The surface that this nanobody covered was a stretch of strands, with small hydrophobic and polar side chains, bordered by loops bearing glycines and charged residues. It belonged to small ribosomal subunit protein eS6 from Halorubrum lacusprofundi.

The target sequence: MAEFKVVIADPNTGETFQREVDGQDANRFLGRDIGDEIGGDAVGLSEHTIAITGGSDETGRPMREDVSGTRLKELLLEGGVGFEPSREGERKRITVRGREIDNDVAQINVSVVEGDDVAAALGEGDADADDADEE

The starting nanobody: DVQLVESGGGLVQAGGSLRLSCAASGFTFSDSLVYWGRQAPGKGREWVSGIFSIGGPTAYASSVKGRFTISRDNAKNTLYLQMNNLKPEDTALYYCARETNDYGPDGGTATFHWGQGTQVTVSS

Predicted complex (target, then binder):
């Protein structure tokens, strides 16, 4: 059974929100790739559209757009998704996973690309409260 | 020290065209989710168009689809927005932005960086 933690980013406010999805809601993500848009009702955002921006498995291996399918692949990275170098020229061999979501993914990252204020739509706090800061 | 510096804004008559540029530094541009947003006077921010890392899938707000084209040149660390058939309602401060997408299962949050913006004014 698929179960995901979905991290929802609102690019207009810089806030993020988390939802656990399972069952039919989780099934909407299976087989999707980084870059796909789906209806936000899968995460409680019926008036929104979300785009898949990334994800990771339980061990923290990140999904990369440039690796097809659901496979694991070891890459020698100079930067970008999976490796932030601490000095110029640093490289590291990192195991990453492909761009397609499958049951081994633990966290899915999405951004809202259409729709109004996400915090209000999810009921994450008082309607006018600003406790969810841009950070 | 992420920096995003927009240019190419200006005053243009309705129906005209402009091309915006965004020079990026301080991060791995080729692997980053980057997008254009805009803010009209007295309104909140509006997401306009985004492009996934290696020149991959593009997305557009419905209000600009068919008129705007996003592109990137990873060799120059530069994001572009070609705006055609401009309308007065396109008047806004246009900014480029970067969103990180490599946080792990321990519950990281997205990090956003916004440029200062370049003004586009479309006269009727």
């Amino acid at each position: 059974m698929a179960e995901f933690k979905v991290v929802i980013a609102d690019p207009n406010t810089g806030e993020t929100f988390q939802r656990e999805v399972d069952g039919q809601d989780a099934n909407r993500f299976l087989g999707r790739d980084i870059g796909d848009e789906i209806g936000g009702d899968a995460v409680g955002l019926s008036e929104h559209t979300i785009a898949i921006t990334g994800g990771s498995d339980e061990t923290g291996r990140p999904m990369r757009e440039d690796v097809s399918g659901t496979r694991l692949k070891e890459l020698l990275l100079e930067g970008g998704v999976g490796f932030e170098p601490s000095r110029e020229g640093e490289r590291k061999r990192i195991t990453v996973r492909g761009r397609e979501i499958d049951n081994d993914v633990a966290q899915i990252n999405v951004s809202v690309v259409e729709g109004d204020d996400v915090a209000a739509a999810l009921g994450e706090g008082d309607a006018d409260a600003d406790d969810a800061d841009e950070e | 020290d992420v920096q995003l510096v927009e240019s190419g804004g200006g005053l243009v008559q309705a129906g005209g065209s402009l091309r915006l540029s965004c020079a990026a530094s301080g991060f791995t541009f080729s692997d980053s989710l980057v997008y254009w947003g805009r803010q009209a006077p007295g309104k909140g921010r509006e997401w306009v168009s985004g492009i996934f890392s290696i020149g991959g899938p593009t997305a557009y707000a419905s209000s600009v689809k068919g008129r705007f084209t996003i592109s990137r040149d990873n060799a120059k660390n530069t994001l572009y927005l070609q705006m055609n058939n401009l309308k007065p309602e396109d008047t806004a401060l246009y900014y480029c932005a970067r969103e990180t997408n490599d946080y792990g299962p321990d519950g990281g949050t997205a990090t956003f960086h916004w440029g200062q913006g370049t003004q586009v004014t479309v006269s009727s």

Residues were numbered sequentially along each chain, without an antibody scheme. All the structures and outcomes here were predicted by a model, and none was measured.

The first candidate, G55L/P57R in CDR2, ranked higher than the start and became the working design. Neither original residue had held a steady contact. L55 now lay against target E65 and hydrogen-bonded to it through the backbone, while R57 rested on target G35 and formed salt bridges with D36 and E65. A positive charge plausibly suited this acidic patch, though either edit could have supplied the gain.

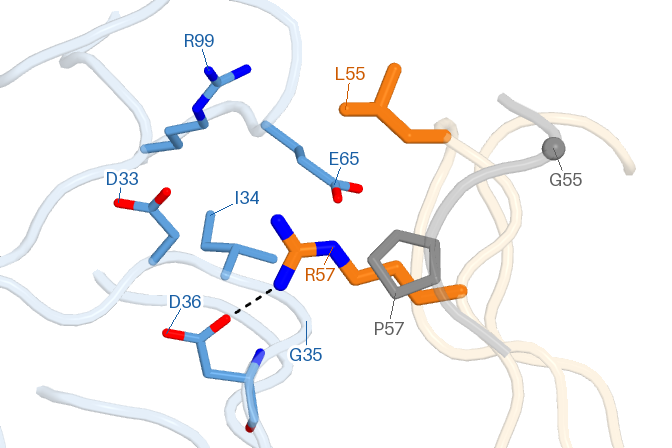
G55L/P57R near target G35, D36 and E65, with old side chains in gray, new ones in orange and target residues in blue. Here and below, any dashes link polar atoms that lie close in one sampled model; the description keeps to bonds found in a majority of the models.

Y35V, in CDR1, underperformed in silico and was dropped. Tyrosine had leaned on target P11 and hydrogen-bonded to its backbone. Valine, shorter and without a hydroxyl, apparently could not reach that loop.

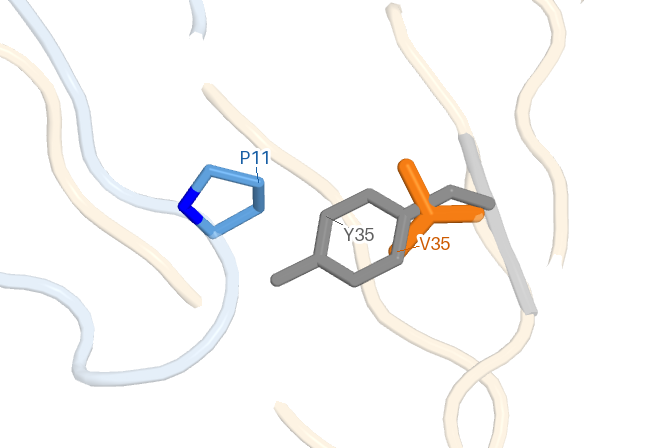
Y35V beside target P11.

Next came D31E/L33D, also in CDR1, which ranked far lower and was discarded. D31 had paired with target R64 and touched G80, and L33 had covered target T53. The new complex could not be modelled reliably, so its contacts offered no explanation. One possibility was the cost of burying a carboxylate where leucine had been.

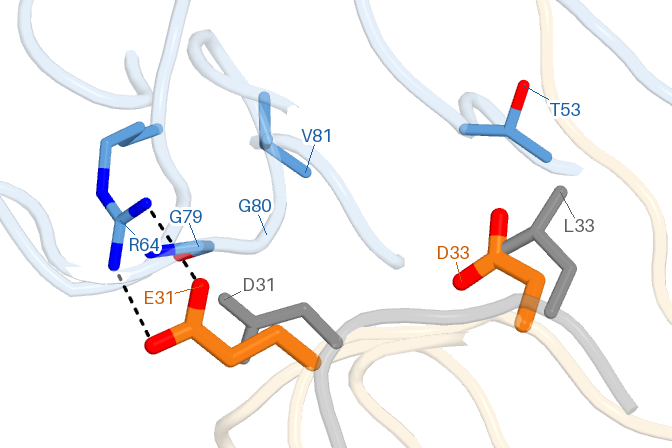
D31E/L33D with target T53, R64 and G80.

R57F ranked about level with the working design, so arginine stayed. The phenylalanine gave up the salt bridges to target D36 and E65 but lay against G35 and E65. A salt bridge also appeared between binder R98 and target E84. Charge at this CDR2 position therefore seemed replaceable by other contacts.

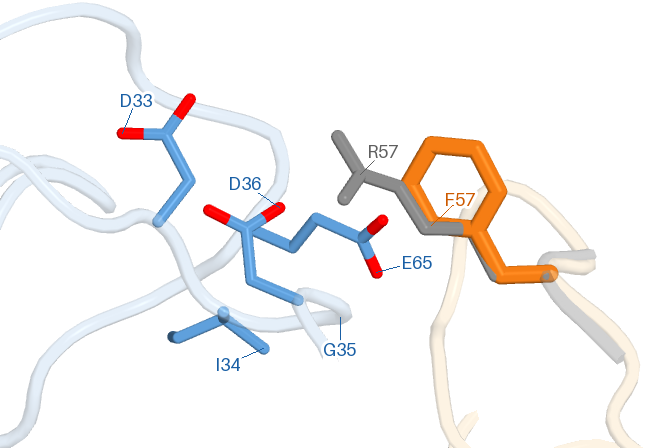
R57F near target G35, D36 and E65.

D31E/S53G/E99L, with an edit in each CDR, was superior by the score and was carried forward. The longer E31 kept the salt bridge to target R64 and added a hydrogen bond to the backbone of V81, despite approaching the target's acidic D66. G53 surrendered serine's hydrogen bond to target E65. L99 exchanged a hydrogen bond to target S111 for nonpolar contact with A9. No single edit could be credited, but E31 was evidently tolerable here, which cast suspicion on L33D in the earlier pair.

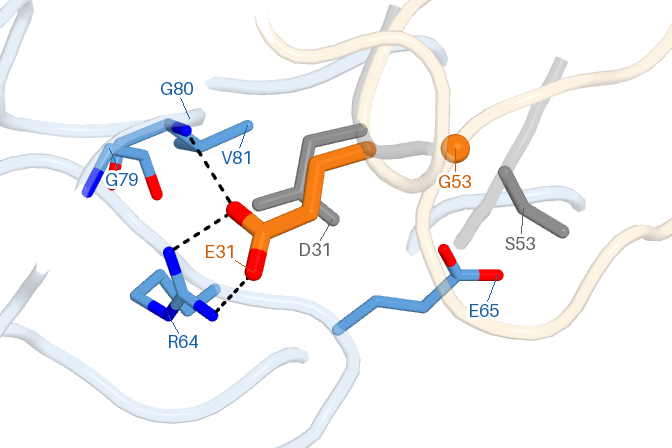
D31E and S53G with target R64, E65, G80 and V81.

With T58Y/G107Q, the ranking was essentially unchanged, and neither edit was kept. In CDR2, threonine and tyrosine alike only grazed target E37. In CDR3, glycine had brushed target K5, and glutamine found no lasting partner. The larger side chains seemed to add little at these margins.

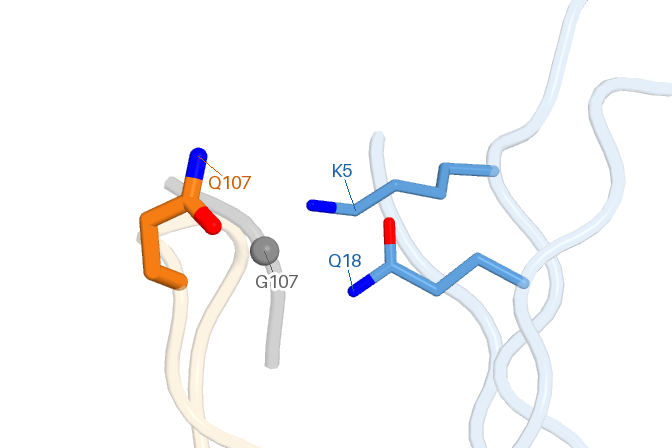
G107Q near target K5 and Q18.

The CDR1 pair T28Q/Y35I underperformed by a wide margin in silico and was set aside. Q28 still lay against target G79 and G80, and I35 still met target P11, but the hydrogen bonds to the backbones of G80 and P11 were gone. Together with Y35V, this suggested that nonpolar contact could not replace the tyrosine, although T28Q may have shared the blame.

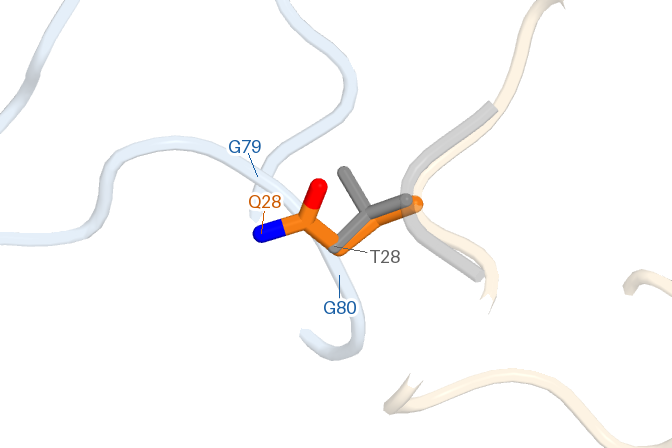
T28Q beside target G79 and G80.

G108E, in CDR3, was inferior by the score, and glycine remained. Its backbone had hydrogen-bonded to target Q18, whereas glutamate merely skimmed V7 and Q18. Binder T28 and Y35 lost contacts too. Glycine permits backbone shapes that other residues resist, and this loop may have needed one.

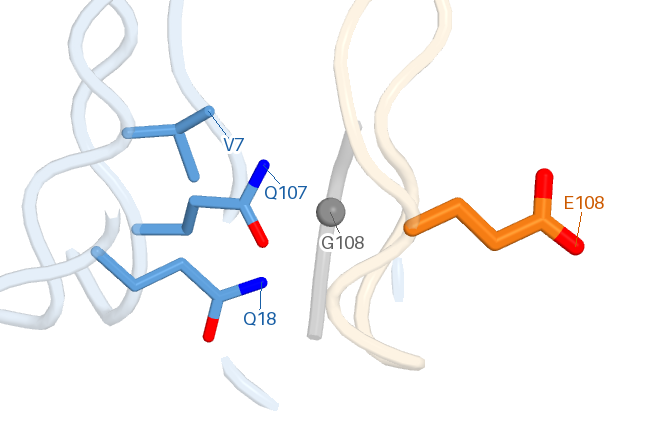
G108E with target V7, Q18 and Q107.

The candidate E31N/G107N ranked lower and was not adopted. N31 hydrogen-bonded to the backbone of target G79, but lacked glutamate's salt bridge to R64 and its contacts with G80 and V81. Binder N107 gained hydrogen bonds to target K5 and Q107. Those additions probably failed to repay the loss of the charge pair.

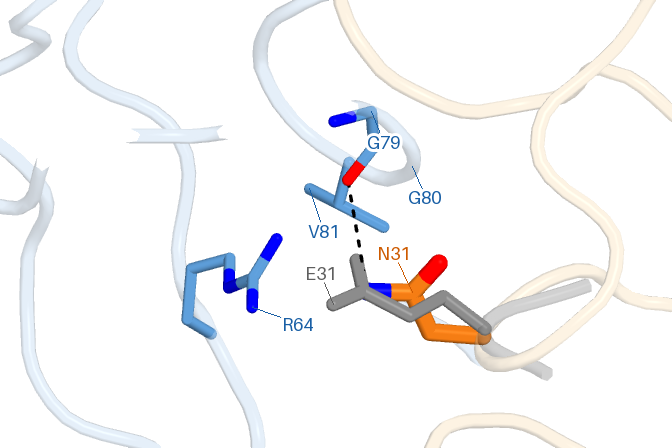
E31N near target R64, G79, G80 and V81.

F52L, in CDR2, outperformed the working design in silico and took its place. Phenylalanine had touched target A51 and V113, and leucine retained only A51, while binder N101 settled against target T53. The gain belonged to this edit alone, yet the contacts did not clearly explain it. A smaller, more flexible hydrophobic side chain may have fitted the strands more comfortably.

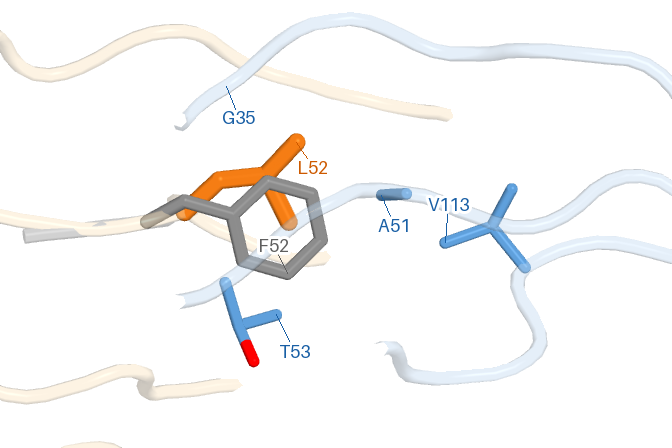
F52L among target G35, A51, T53 and V113.

I54R/R57Y/Y103L proved far inferior by the score and was rejected. In CDR2, R54 formed a salt bridge with target D66 but came near the positive R64, while Y57 traded the bridge to target D36 for contact with E37. In CDR3, L103 still touched target V7 and N109 but lost the backbone hydrogen bond to N109. Binder Y35 also lost its bond to target P11. Since R57F had been tolerated, removing that arginine seemed an insufficient explanation, and repulsion or the lost hydrogen bonds may have contributed.

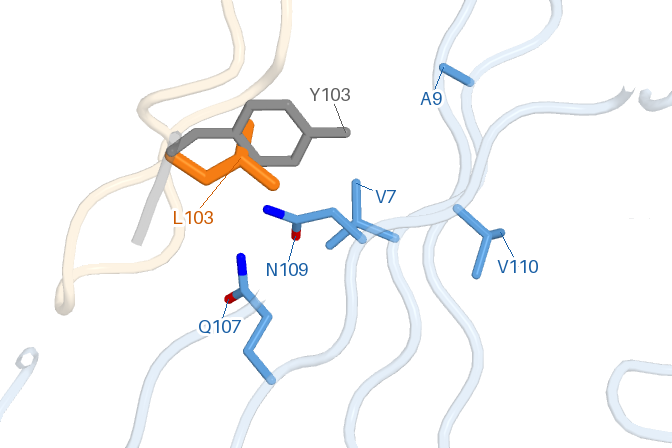
Y103L with target V7, Q107 and N109.

L33S/G104T ranked lower, leaving the working design unchanged. In CDR1, serine lost leucine's contact with target T53, and in CDR3, threonine lost glycine's backbone hydrogen bond to target Q107. Either loss could have mattered. Both polar replacements of L33 had now accompanied a decline, though neither was tested alone.

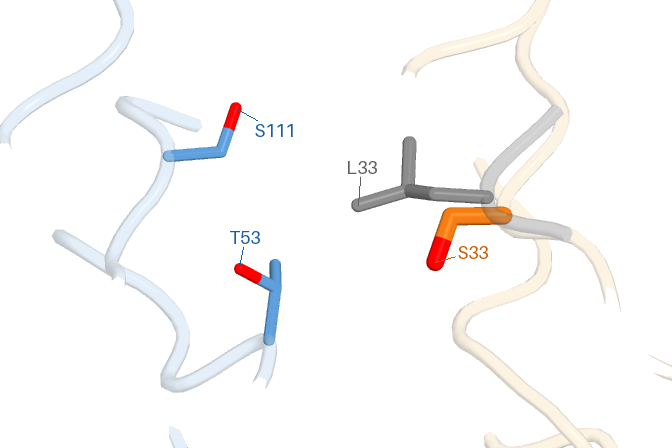
L33S near target T53 and S111.

N101T, in CDR3, roughly tied with the working design and was not retained. Asparagine had rested on target T53, whereas threonine met V7 and N109. Elsewhere, contacts came and went, including the loss of binder Y35's hydrogen bond to target P11, so the changes may have cancelled out.

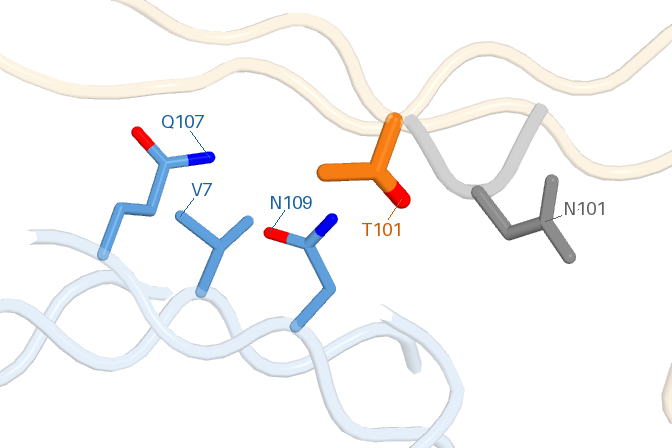
N101T near target V7, Q107 and N109, with the old binder laid onto the new pose.

The CDR3 pair L99S/N101I ranked slightly higher and was kept. S99 gave up leucine's contact with target A9, while position 101 shifted from target T53 to V7 and N109. The loop also rearranged: binder Y103 left target V7 and met G55, and binder G108 and A110 gained backbone hydrogen bonds to target Q18 and T16. Isoleucine may have suited the valine better than threonine had, but its effect was not separated from that of L99S.

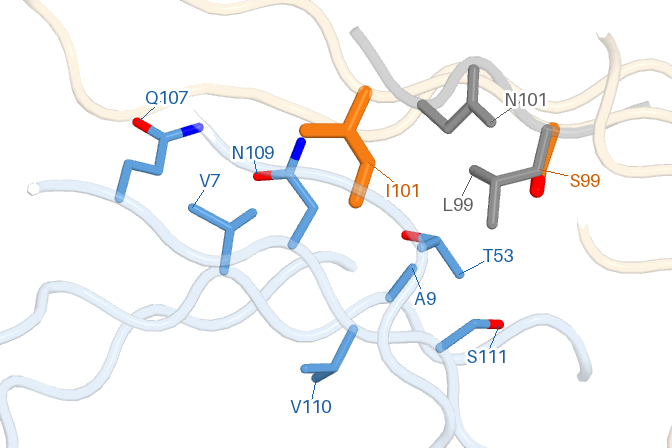
L99S/N101I with target V7, A9, T53 and N109.

That candidate was the best overall and ranked far above the start, with a confidently predicted interface. It carried D31E/F52L/S53G/G55L/P57R/E99S/N101I.

Its sequence: DVQLVESGGGLVQAGGSLRLSCAASGFTFSESLVYWGRQAPGKGREWVSGILGILGRTAYASSVKGRFTISRDNAKNTLYLQMNNLKPEDTALYYCARSTIDYGPDGGTATFHWGQGTQVTVSS

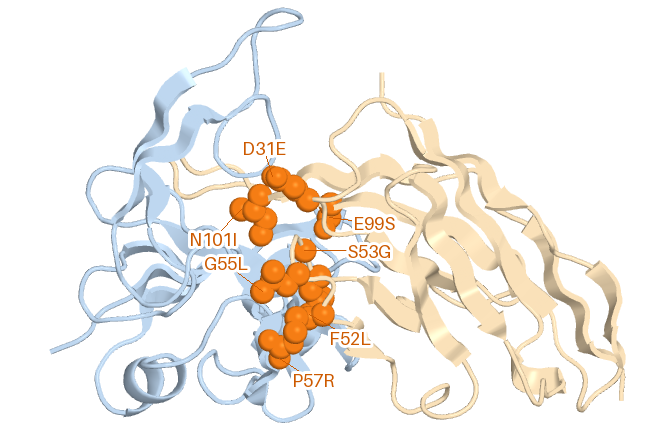
The whole final complex, with the target in pale blue, the binder in pale orange and side chains that differ from the start as orange spheres.

So what did this target want from a binder? In CDR1, the predictions favored an acidic residue at 31 facing target R64, and tyrosine at 35 reaching the backbone of target P11. Less directly, they supported threonine at 28 beside target G80 and leucine at 33 over target T53. In CDR2, they favored leucine at 52 against target A51, with I54 and L55 offering backbone hydrogen bonds to target E65. Position 57 accepted either arginine or phenylalanine.

In CDR3, the preferred design placed I101 against target V7, retained Y103, and kept glycine at 108 beside target Q18. Binder F112 and the framework residues R45, W47 and W114 covered the target's turn around P11, though they were never varied. The changes to avoid, by these predictions, were aliphatic replacements for Y35 and glutamate at 108, and, more tentatively, polar residues at 33, a neutral residue at 31 and arginine at 54.